The target was a DNA polymerase ligase N-terminal domain-containing protein from Dactylosporangium.

Target sequence: MDDQGRATFVLHEHAKPRHHFDLRLEEDGVLRSWAVPRGLPDDPRHNRLAVAVPDHDLEHLTYTDADKSIADIGWWQEVDRNDKRIVFTLHGRGAPRTYALIRTDSDWLLHLMKA

Starting nanobody (VHH) binder, numbered sequentially along the chain: QVQLVESGGGLVQAGGSLRLSCAASGRTFSILPTGWFRQAPGKEREIVGAILGSRGSTYYADSVRGRVTISRDYAQNTVYLQMNSLKPEDTAVYYCAAQSLEQVGNPRTPSGYGYWGQGTQVTVSS

A model of the two together, with the target as the first chain:
């Protein structure tokens, strides 16, 4: 339809404490967040580590400072979900891409889905 | 490219109400912050409030808290500023401002916004 009901995502890029990225998905009035030290995968054959971190409020969506910038931003769409996996499409500044966040025993894996 | 057009300003007596409108054209407007700012003569432009995400979490400056409401009409790409209980101190030019995927930033500061309307005058007589 239109973008009513669409939820926003942001990929923040941080200089500190070490260079890393945070993926944040707007859901239920908060930014559900994962640290993704190496950023989003660009190859379906190579997964990336994702570490769940505390939710952030929505003011954080576009927040920037000297150590934090926005690597990508747009809207996301849930494709599938269960207690161990979230499959979602990111509609950012480039072409849409579909990922899976897959829970492991201690952390998550972030996987780029083949189109 | 985003274009913003404010309307609804005018002269109103203290205690009255006005609704300002900000009609927008452009892509992805409704998922990013839209802010309302004002500038009184001789003062810096200051935030009035902002709608912060796709589902309407809002921020309001202390000086207007309880007296204003920001809402969004997604189908018409329009953001509204409803102002009630107006005081002479609310006299200012009111601006709407928007972010885009290419220009984002802190939603409470003017520097966070890349697109601005021309402004609409609100004058509150005592």
């Amino acid at each position: 339809m239109d973008d009513q009901g669409r939820a926003t995502f942001v990929l923040h890029e941080h200089a500190k404490p070490r260079h890393h990225f945070d993926l944040r998905l707007e859901e239920d009035g908060v930014l559900r967040s994962w640290a993704v030290p190496r950023g989003l995968p660009d190859d379906p054959r190579h997964n990336r580590l994702a570490v769940a971190v505390p939710d952030h409020d929505l003011e954080h969506l576009t927040y920037t400072d000297a150590d934090k910038s926005i690597a990508d931003i747009g809207w996301w769409q849930e494709v599938d979900r269960n207690d161990k996996r979230i499959v979602f499409t990111l509609h950012g500044r480039g072409a849409p891409r579909t990922y899976a966040l897959i829970r492991t025993d201690s952390d998550w894996l972030l996987h780029l889905m083949k189109a | 490219q985003v274009q913003l057009v404010e309307s609804g300003g005018g002269l109103v007596q203290a205690g009255g109400s006005l609704r300002l409108s900000c009609a927008a054209s452009g892509r992805t407007f409704s998922i990013l912050p839209t802010g309302w700012f004002r500038q009184a003569p001789g003062k810096e432009r200051e935030i009035v409030g902002a709608i912060l995400g796709s589902r309407g979490s809002t921020y309001y400056a202390d000086s207007v808290r309880g007296r204003v409401t920001i809402s969004r009409d997604y189908a018409q790409n329009t953001v509204y500023l409803q102002m009630n209980s107006l005081k002479p101190e609310d006299t200012a030019v009111y601006y709407c401002a928007a972010q885009s995927l290419e220009q984002v930033g802190n939603p409470r500061t003017p520097s966070g916004y890349g697109y601005w309307g021309q402004g609409t005058q609100v004058t509150v007589s005592s």

All structures and binding effects here were predicted by a model, and experiments might show otherwise.

The first variant carried Ser57→Tyr in the binder's CDR2. The starting design had no reliable pose, so no contacts could be assigned to the serine. When the mutation was introduced, predicted binding improved greatly, and the variant became the current lead. Tyr57 packed against Leu58 and Glu59 in a target helix. Its broad ring probably covered nonpolar surface there that serine was too small to reach.

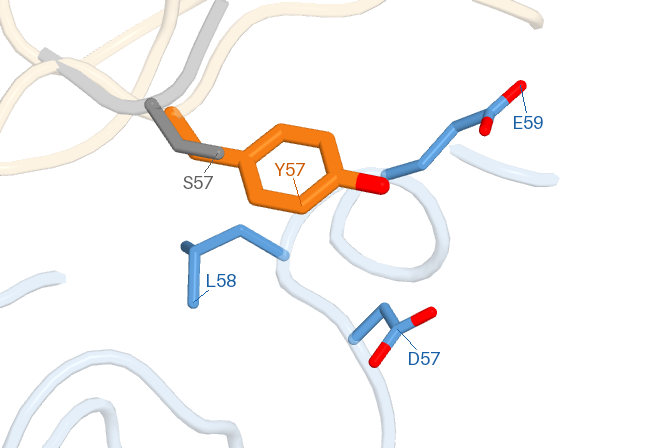
Binder Ser57→Tyr beside target Asp57, Leu58 and Glu59, with the old side chain in gray, the new one in orange and target residues in blue. In every panel, a dashed line is a polar contact in that particular model; the discussion ignores those that don't recur across predictions.

Leu101→Asn and Gly105→Phe were combined in CDR3. Leu101 had packed against target Ile73 and made a backbone hydrogen bond to target Arg93, while the Gly105 backbone had bonded to target Thr62. For this pair, predicted binding was far lower, and the lead was kept. No reliable pose emerged. Asparagine may have weakened a hydrophobic contact, or phenylalanine may have crowded a close backbone approach.

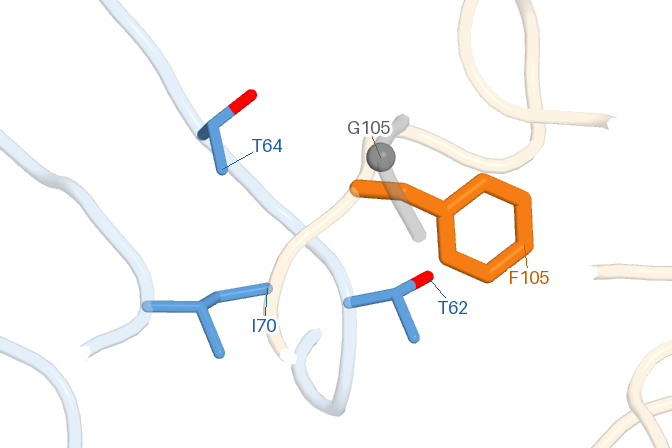
Gly105→Phe, overlaid on the earlier pose, near target Thr62, Thr64 and Ile70.

Phe29→Ile and Ser30→Leu altered two CDR1 residues that had only grazed target Asp3. The result was a better predicted binder, which became the current lead. Ile29 packed against Asp3, while Leu30 made no persistent contact. Elsewhere, binder Tyr57 gained a hydrogen bond to target Glu59 and binder Arg108 packed against the same glutamate, although binder Asn106 lost its backbone bond with target Thr62. A small resettling of the interface may have helped, but neither mutation could be credited alone.

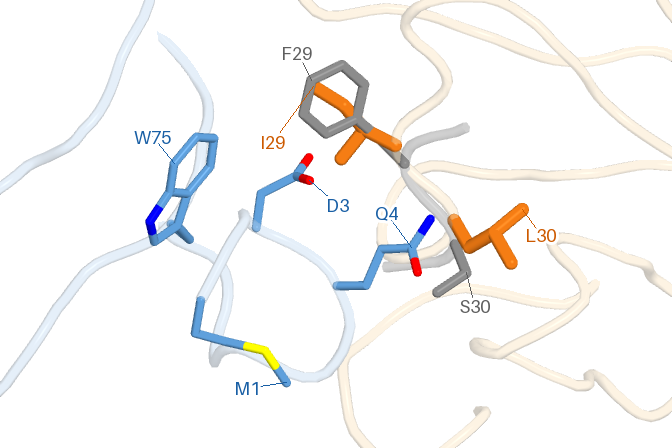
Phe29→Ile and Ser30→Leu near target Met1, Asp3, Gln4 and Trp75.

Ile31→Glu in CDR1 was paired with Leu101→Tyr in CDR3. Ile31 had rested on target Arg6 and Thr8, and Leu101 still contacted target Ile73 and Arg93. When both mutations entered the lead, predicted binding declined sharply, and they were discarded. The complex could not be modelled with confidence. Glutamate may have been costly to bury, particularly near target Asp3, or tyrosine may have fitted the leucine's site poorly.

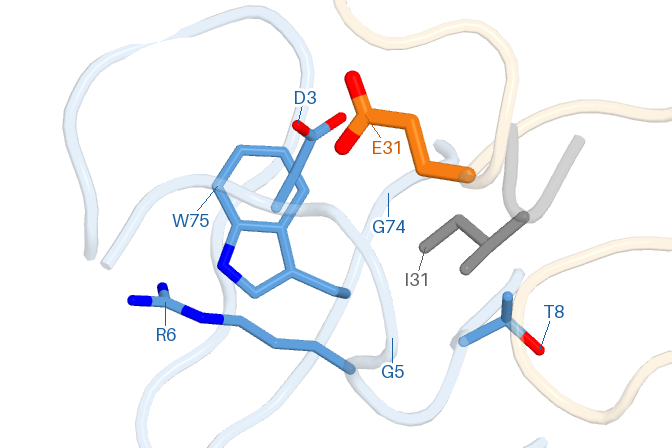
Ile31→Glu, overlaid on the earlier pose, near target Asp3, Arg6, Thr8 and Trp75.

Leu52→Glu and Ser54→Trp both fell in CDR2. Leu52 had packed against target Leu58 and Leu61, and Ser54 had hydrogen-bonded to target Glu26 through its backbone and side chain. For this variant, computed binding was much lower, and the lead stood. No dependable pose was found. Placing a charge against leucines and replacing a small hydroxyl donor with a bulky ring were both plausible causes.

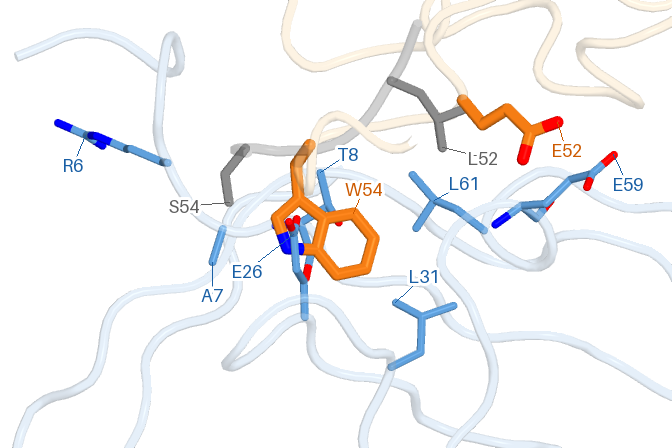
Leu52→Glu and Ser54→Trp, overlaid on the earlier pose, near target Thr8, Glu26, Glu59 and Leu61.

Tyr57→Pro was tested with Val104→Ile in CDR3. Tyr57 had packed against target Leu58 and Glu59 and hydrogen-bonded to the latter, while Val104 had sat against target Thr62, Ile70 and Ile73. The pair gave a far worse predicted binder, which was not retained. Its placement on the target was uncertain. Proline removed the aromatic ring and would have constrained the backbone, so the effect of the more conservative isoleucine remained unknown.

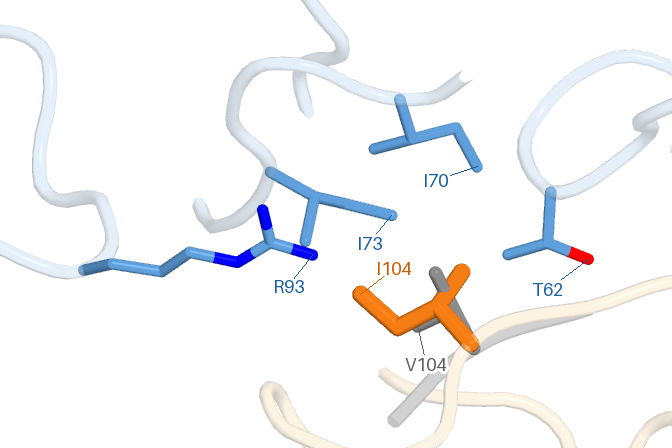
Val104→Ile, overlaid on the earlier pose, near target Thr62, Ile70, Ile73 and Arg93.

Leu30→Met and Ile31→Ala changed adjacent CDR1 residues. Leu30 had lacked a stable contact, whereas Ile31 had packed against target Arg6 and Thr8. When these were introduced, predicted binding held roughly steady, and the lead was unchanged. Met30 also lacked a stable partner, Ala31 only brushed target Arg6, Thr8 and Leu61, and binder Leu52 lost its packing on target Leu58. The full bulk of Ile31 therefore seemed dispensable in this background.

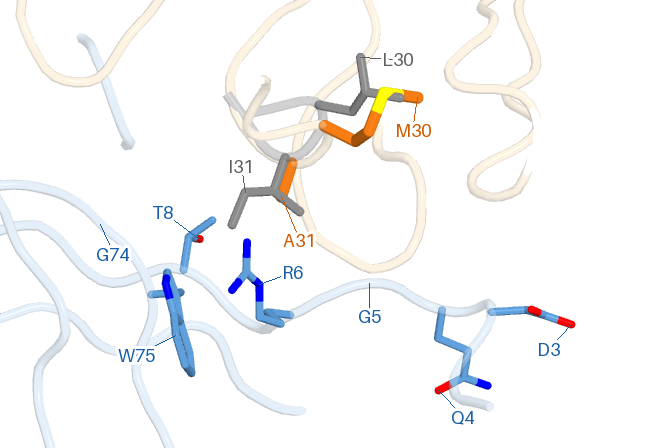
Leu30→Met and Ile31→Ala near target Asp3, Arg6, Thr8 and Trp75.

Pro33→Glu in CDR1 accompanied Gly53→Arg in CDR2. Pro33 had packed against target Thr62, and Gly53 had lightly touched target Thr8, Glu26 and Leu58. For this combination, predicted binding was far lower, and it was dropped. No credible pose remained. Both mutations put long, charged side chains where compact residues had approached the target, and either could have disrupted the fit.

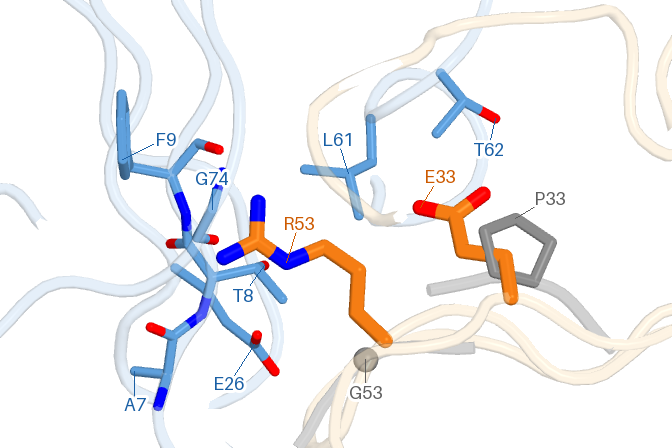
Pro33→Glu and Gly53→Arg, overlaid on the earlier pose, near target Thr8, Glu26, Leu61 and Thr62.

Arg55→Lys in CDR2 was combined with Pro107→Leu in CDR3. Arg55 had packed against target Asp28 and formed a salt bridge with it, while Pro107 had only skimmed target Glu59 and Thr62. The outcome was a much better predicted binder, adopted as the current lead. Lys55 merely grazed target Glu26, Leu107 packed against Glu59, and binder Ile31 gained packing on target Trp75. The Asp28 salt bridge was lost, as were the Tyr57 hydrogen bond and Arg108 packing at Glu59. Better nonpolar contact may have outweighed these losses, although the two mutations were not separated.

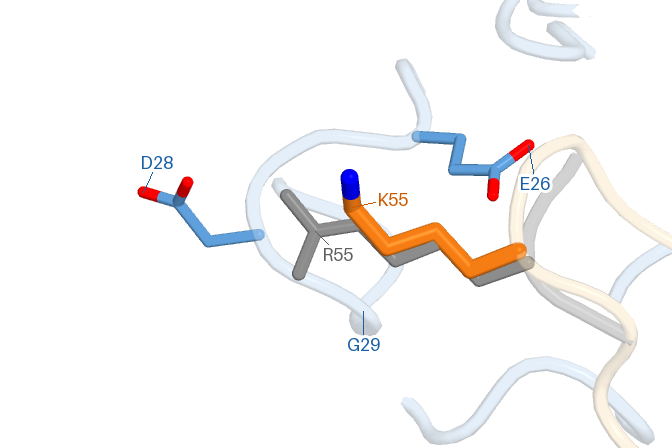
Arg55→Lys near target Glu26, Asp28 and Gly29.

Gly53→Ala and Ser54→Thr each added a methyl group in CDR2. Gly53 had lain close to target Thr8, Glu26 and Leu58, and Ser54 had packed against target Gly5 while hydrogen-bonding to Glu26. When the pair was introduced, modelled binding fell steeply, and the lead was retained. No trustworthy pose was obtained. This segment apparently had little spare room or needed the backbone freedom of glycine.

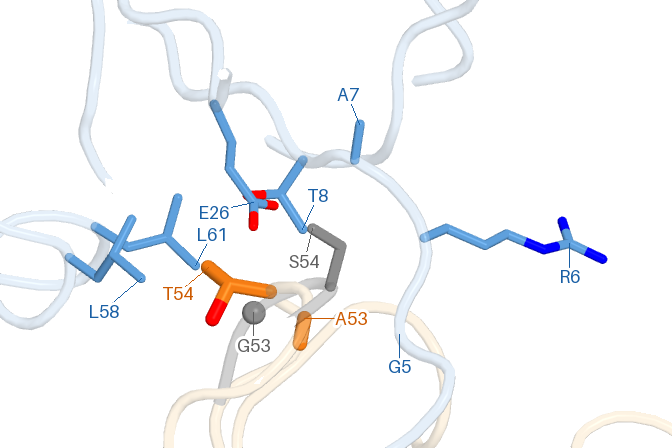
Gly53→Ala and Ser54→Thr near target Gly5, Thr8, Glu26 and Leu58.

Gly53→Glu was then made alone, at the same light contact with target Thr8, Glu26 and Leu58. For this mutation, predicted binding was much lower, and it was rejected. The binder had no well-defined pose, so a change at position 53 alone sufficed to unsettle the model. Added bulk or backbone strain was a likely cause, perhaps compounded by repulsion from Glu26.

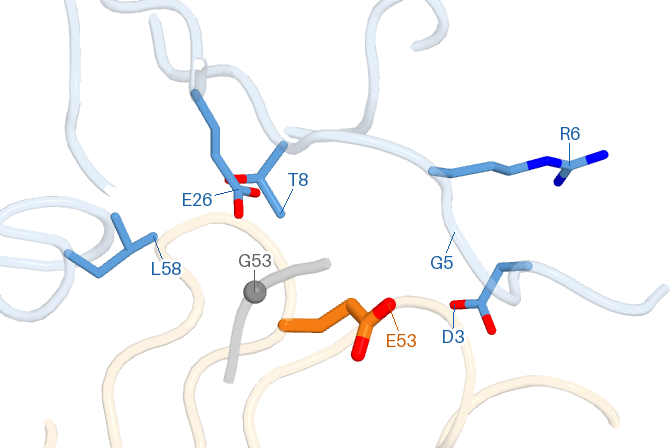
Gly53→Glu, overlaid on the earlier pose, near target Thr8, Glu26 and Leu58.

Leu32→Lys replaced a CDR1 residue that had packed against Ile73 on a target strand. It yielded a far worse predicted binder and was not carried forward. No pose could be assigned reliably. The hydrophobic surface around Ile73 probably offered no compensation for burying the lysine's charge.

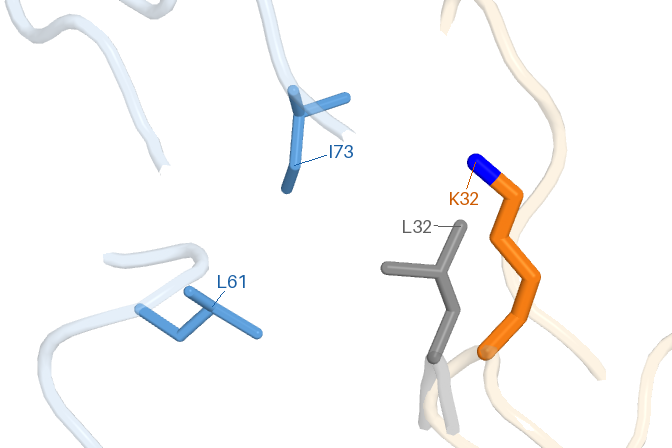
Leu32→Lys, overlaid on the earlier pose, near target Leu61 and Ile73.

The reversion Tyr57→Ser was paired with Asn106→Asp in CDR3. Tyr57 had covered target Leu58 and Glu59. In the current lead, Asn106 had bonded backbone to backbone with target Thr62, packed against target Tyr63 and hydrogen-bonded to the backbone of target Thr64. When both mutations were introduced, predicted binding dropped markedly, and the lead stayed in place. Ser57 packed only against Leu58, Asp106 kept only the Thr62 bond, and binder Ile31 lost its packing on target Trp75. The missing ring probably contributed, as may aspartate's lack of a side-chain hydrogen-bond donor.

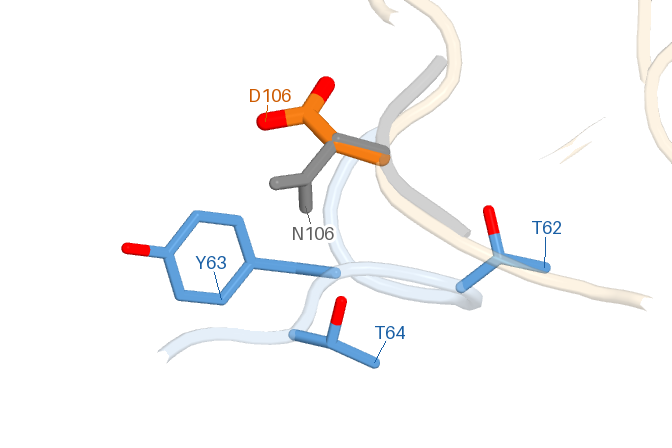
Asn106→Asp near target Thr62, Tyr63 and Thr64.

Tyr57→Ser was next combined with Asn106→Thr, again changing the residues that had contacted target Leu58, Glu59 and Thr62 through Thr64. For this variant, computed binding was far lower, and it was set aside. No reliable pose was found. The shorter, branched threonine may have failed to replace the amide, but the accompanying loss of tyrosine prevented a separate assessment of position 106.

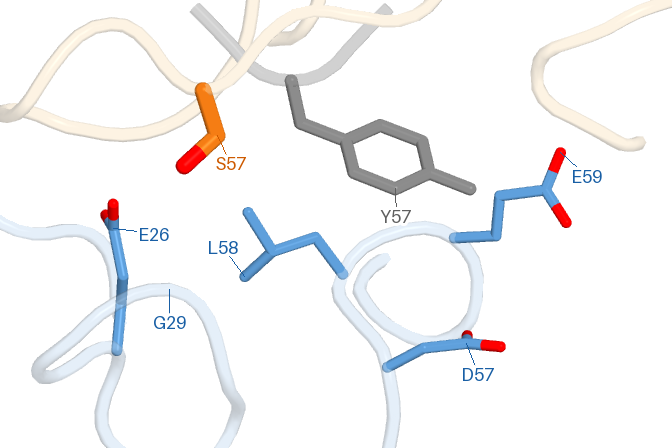
Tyr57→Ser near target Asp57, Leu58 and Glu59.

Gly53→Ser placed a small polar side chain where glycine had brushed target Thr8, Glu26 and Leu58. This gave a much worse predicted binder, and the lead was kept. The pose shifted, leaving Ser53 in faint contact with Leu58 alone. Binder Leu30 lost a backbone hydrogen bond to target Asp3, Ile31 lost its packing on that aspartate, and Leu52 separated from target Leu61. Even a small side chain seemed to displace the binder, consistent with the other variants at this position.

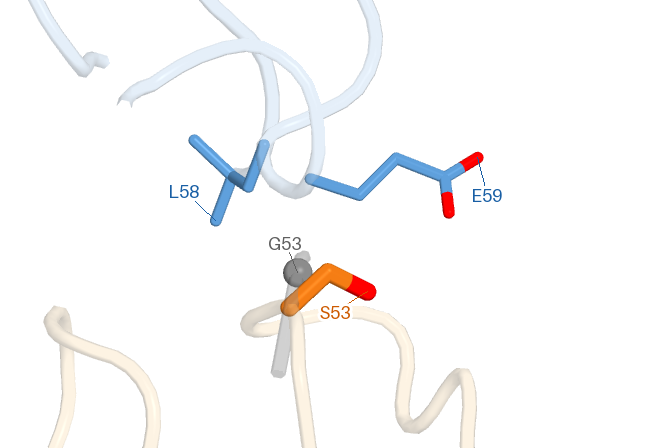
Gly53→Ser near target Leu58 and Glu59, with the earlier binder overlaid on the new pose.

Leu30→Met was examined alone, at a residue whose contact in the current lead was a backbone hydrogen bond to target Asp3. When it was introduced, predicted binding remained about the same, and leucine was retained. Met30 made the same bond, which probably depended little on the side chain.

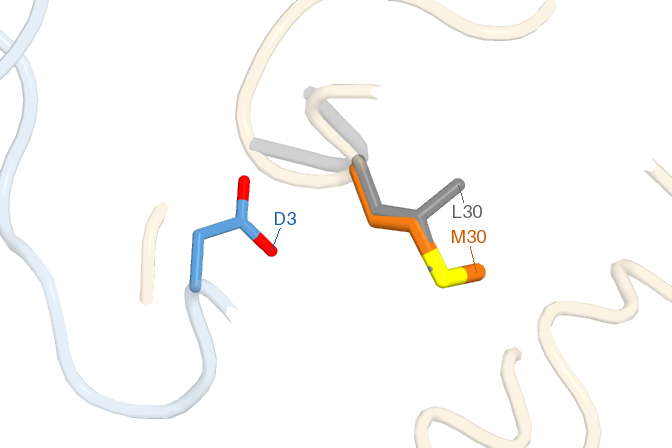
Leu30→Met beside target Asp3.

Ile29→Asp changed a CDR1 residue that by then only grazed target Asp3 and Trp75. For this mutation, predicted binding was essentially steady, and the lead was not replaced. Asp29 kept just a slight contact with Asp3. The position was probably peripheral enough to leave a charge solvated, even near another aspartate.

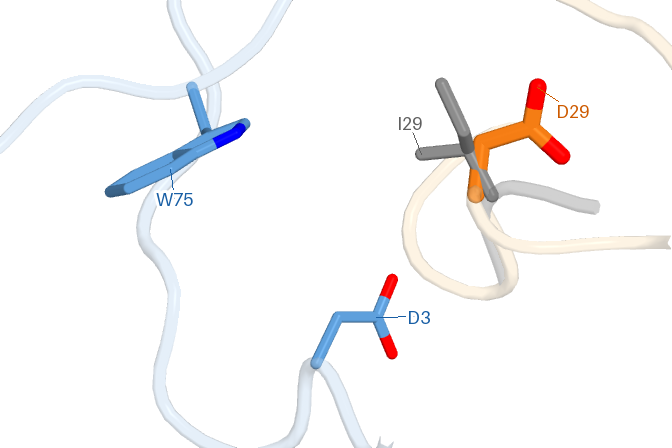
Ile29→Asp near target Asp3 and Trp75.

Ser54→Tyr replaced the CDR2 serine that had packed against target Gly5 and bonded to target Glu26 through both backbone and side chain. It produced a worse predicted binder and was not adopted. Tyr54 packed against target Gly5, Arg6 and Ala7 and kept the backbone bond to Glu26, but the side-chain bond disappeared. The added packing apparently did not make up for a well-placed serine hydroxyl.

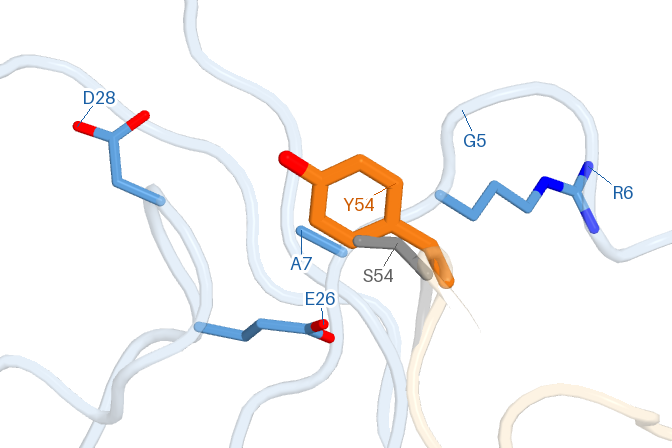
Ser54→Tyr near target Gly5, Arg6, Ala7 and Glu26.

The best design overall carried Phe29→Ile, Ser30→Leu, Arg55→Lys, Ser57→Tyr and Pro107→Leu. It had a confidently modelled interface and was predicted to bind far better than the starting nanobody.

Final sequence: QVQLVESGGGLVQAGGSLRLSCAASGRTILILPTGWFRQAPGKEREIVGAILGSKGYTYYADSVRGRVTISRDYAQNTVYLQMNSLKPEDTAVYYCAAQSLEQVGNLRTPSGYGYWGQGTQVTVSS

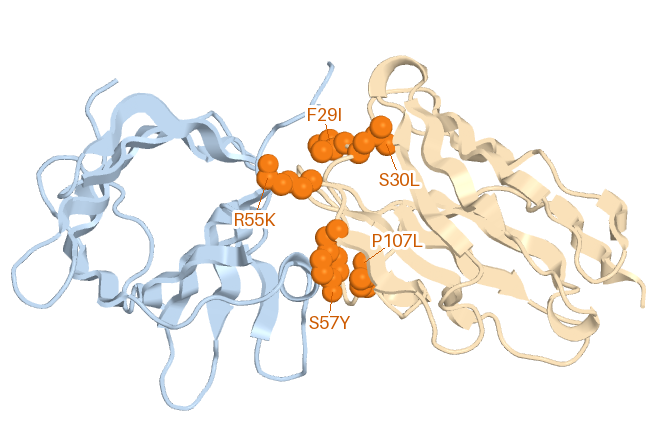
The final complex, with the target in pale blue, the binder in pale orange and side chains that differ from the start as orange spheres.

Overall, the predictions favored nonpolar coverage of the target helix containing Leu58, Glu59, Leu61 and Thr62. An aromatic residue at binder position 57 had the clearest support, alongside packing by binder Pro33, Leu52 and Leu107 and a salt bridge from binder Arg108 to Glu59. Target Ile73 was best matched by aliphatic side chains, namely binder Leu32, Leu101 and Val104, although only Leu32 was tested alone.

The favored polar contacts came from compact residues. Binder Gly53 and Ser54 suited the approach to target Glu26, while binder Gly105 and Asn106 hydrogen-bonded along target Thr62 to Thr64. Near the target's N-terminus, the backbones of binder Leu30 and Ile31 bonded to Asp3, and framework Tyr74 packed against Asp3 and Gln4. Binder positions 29 and 30 tolerated the changes tried, position 31 accepted alanine, and a salt bridge to target Asp28 was not required.

The predictions argued most directly against adding a side chain at binder position 53, placing lysine at 32, exchanging Ser54 for a bulky ring and losing Tyr57. Charged replacements at binder positions 31, 33, 52 and 106 also appeared unfavorable, but that evidence came only from paired mutations.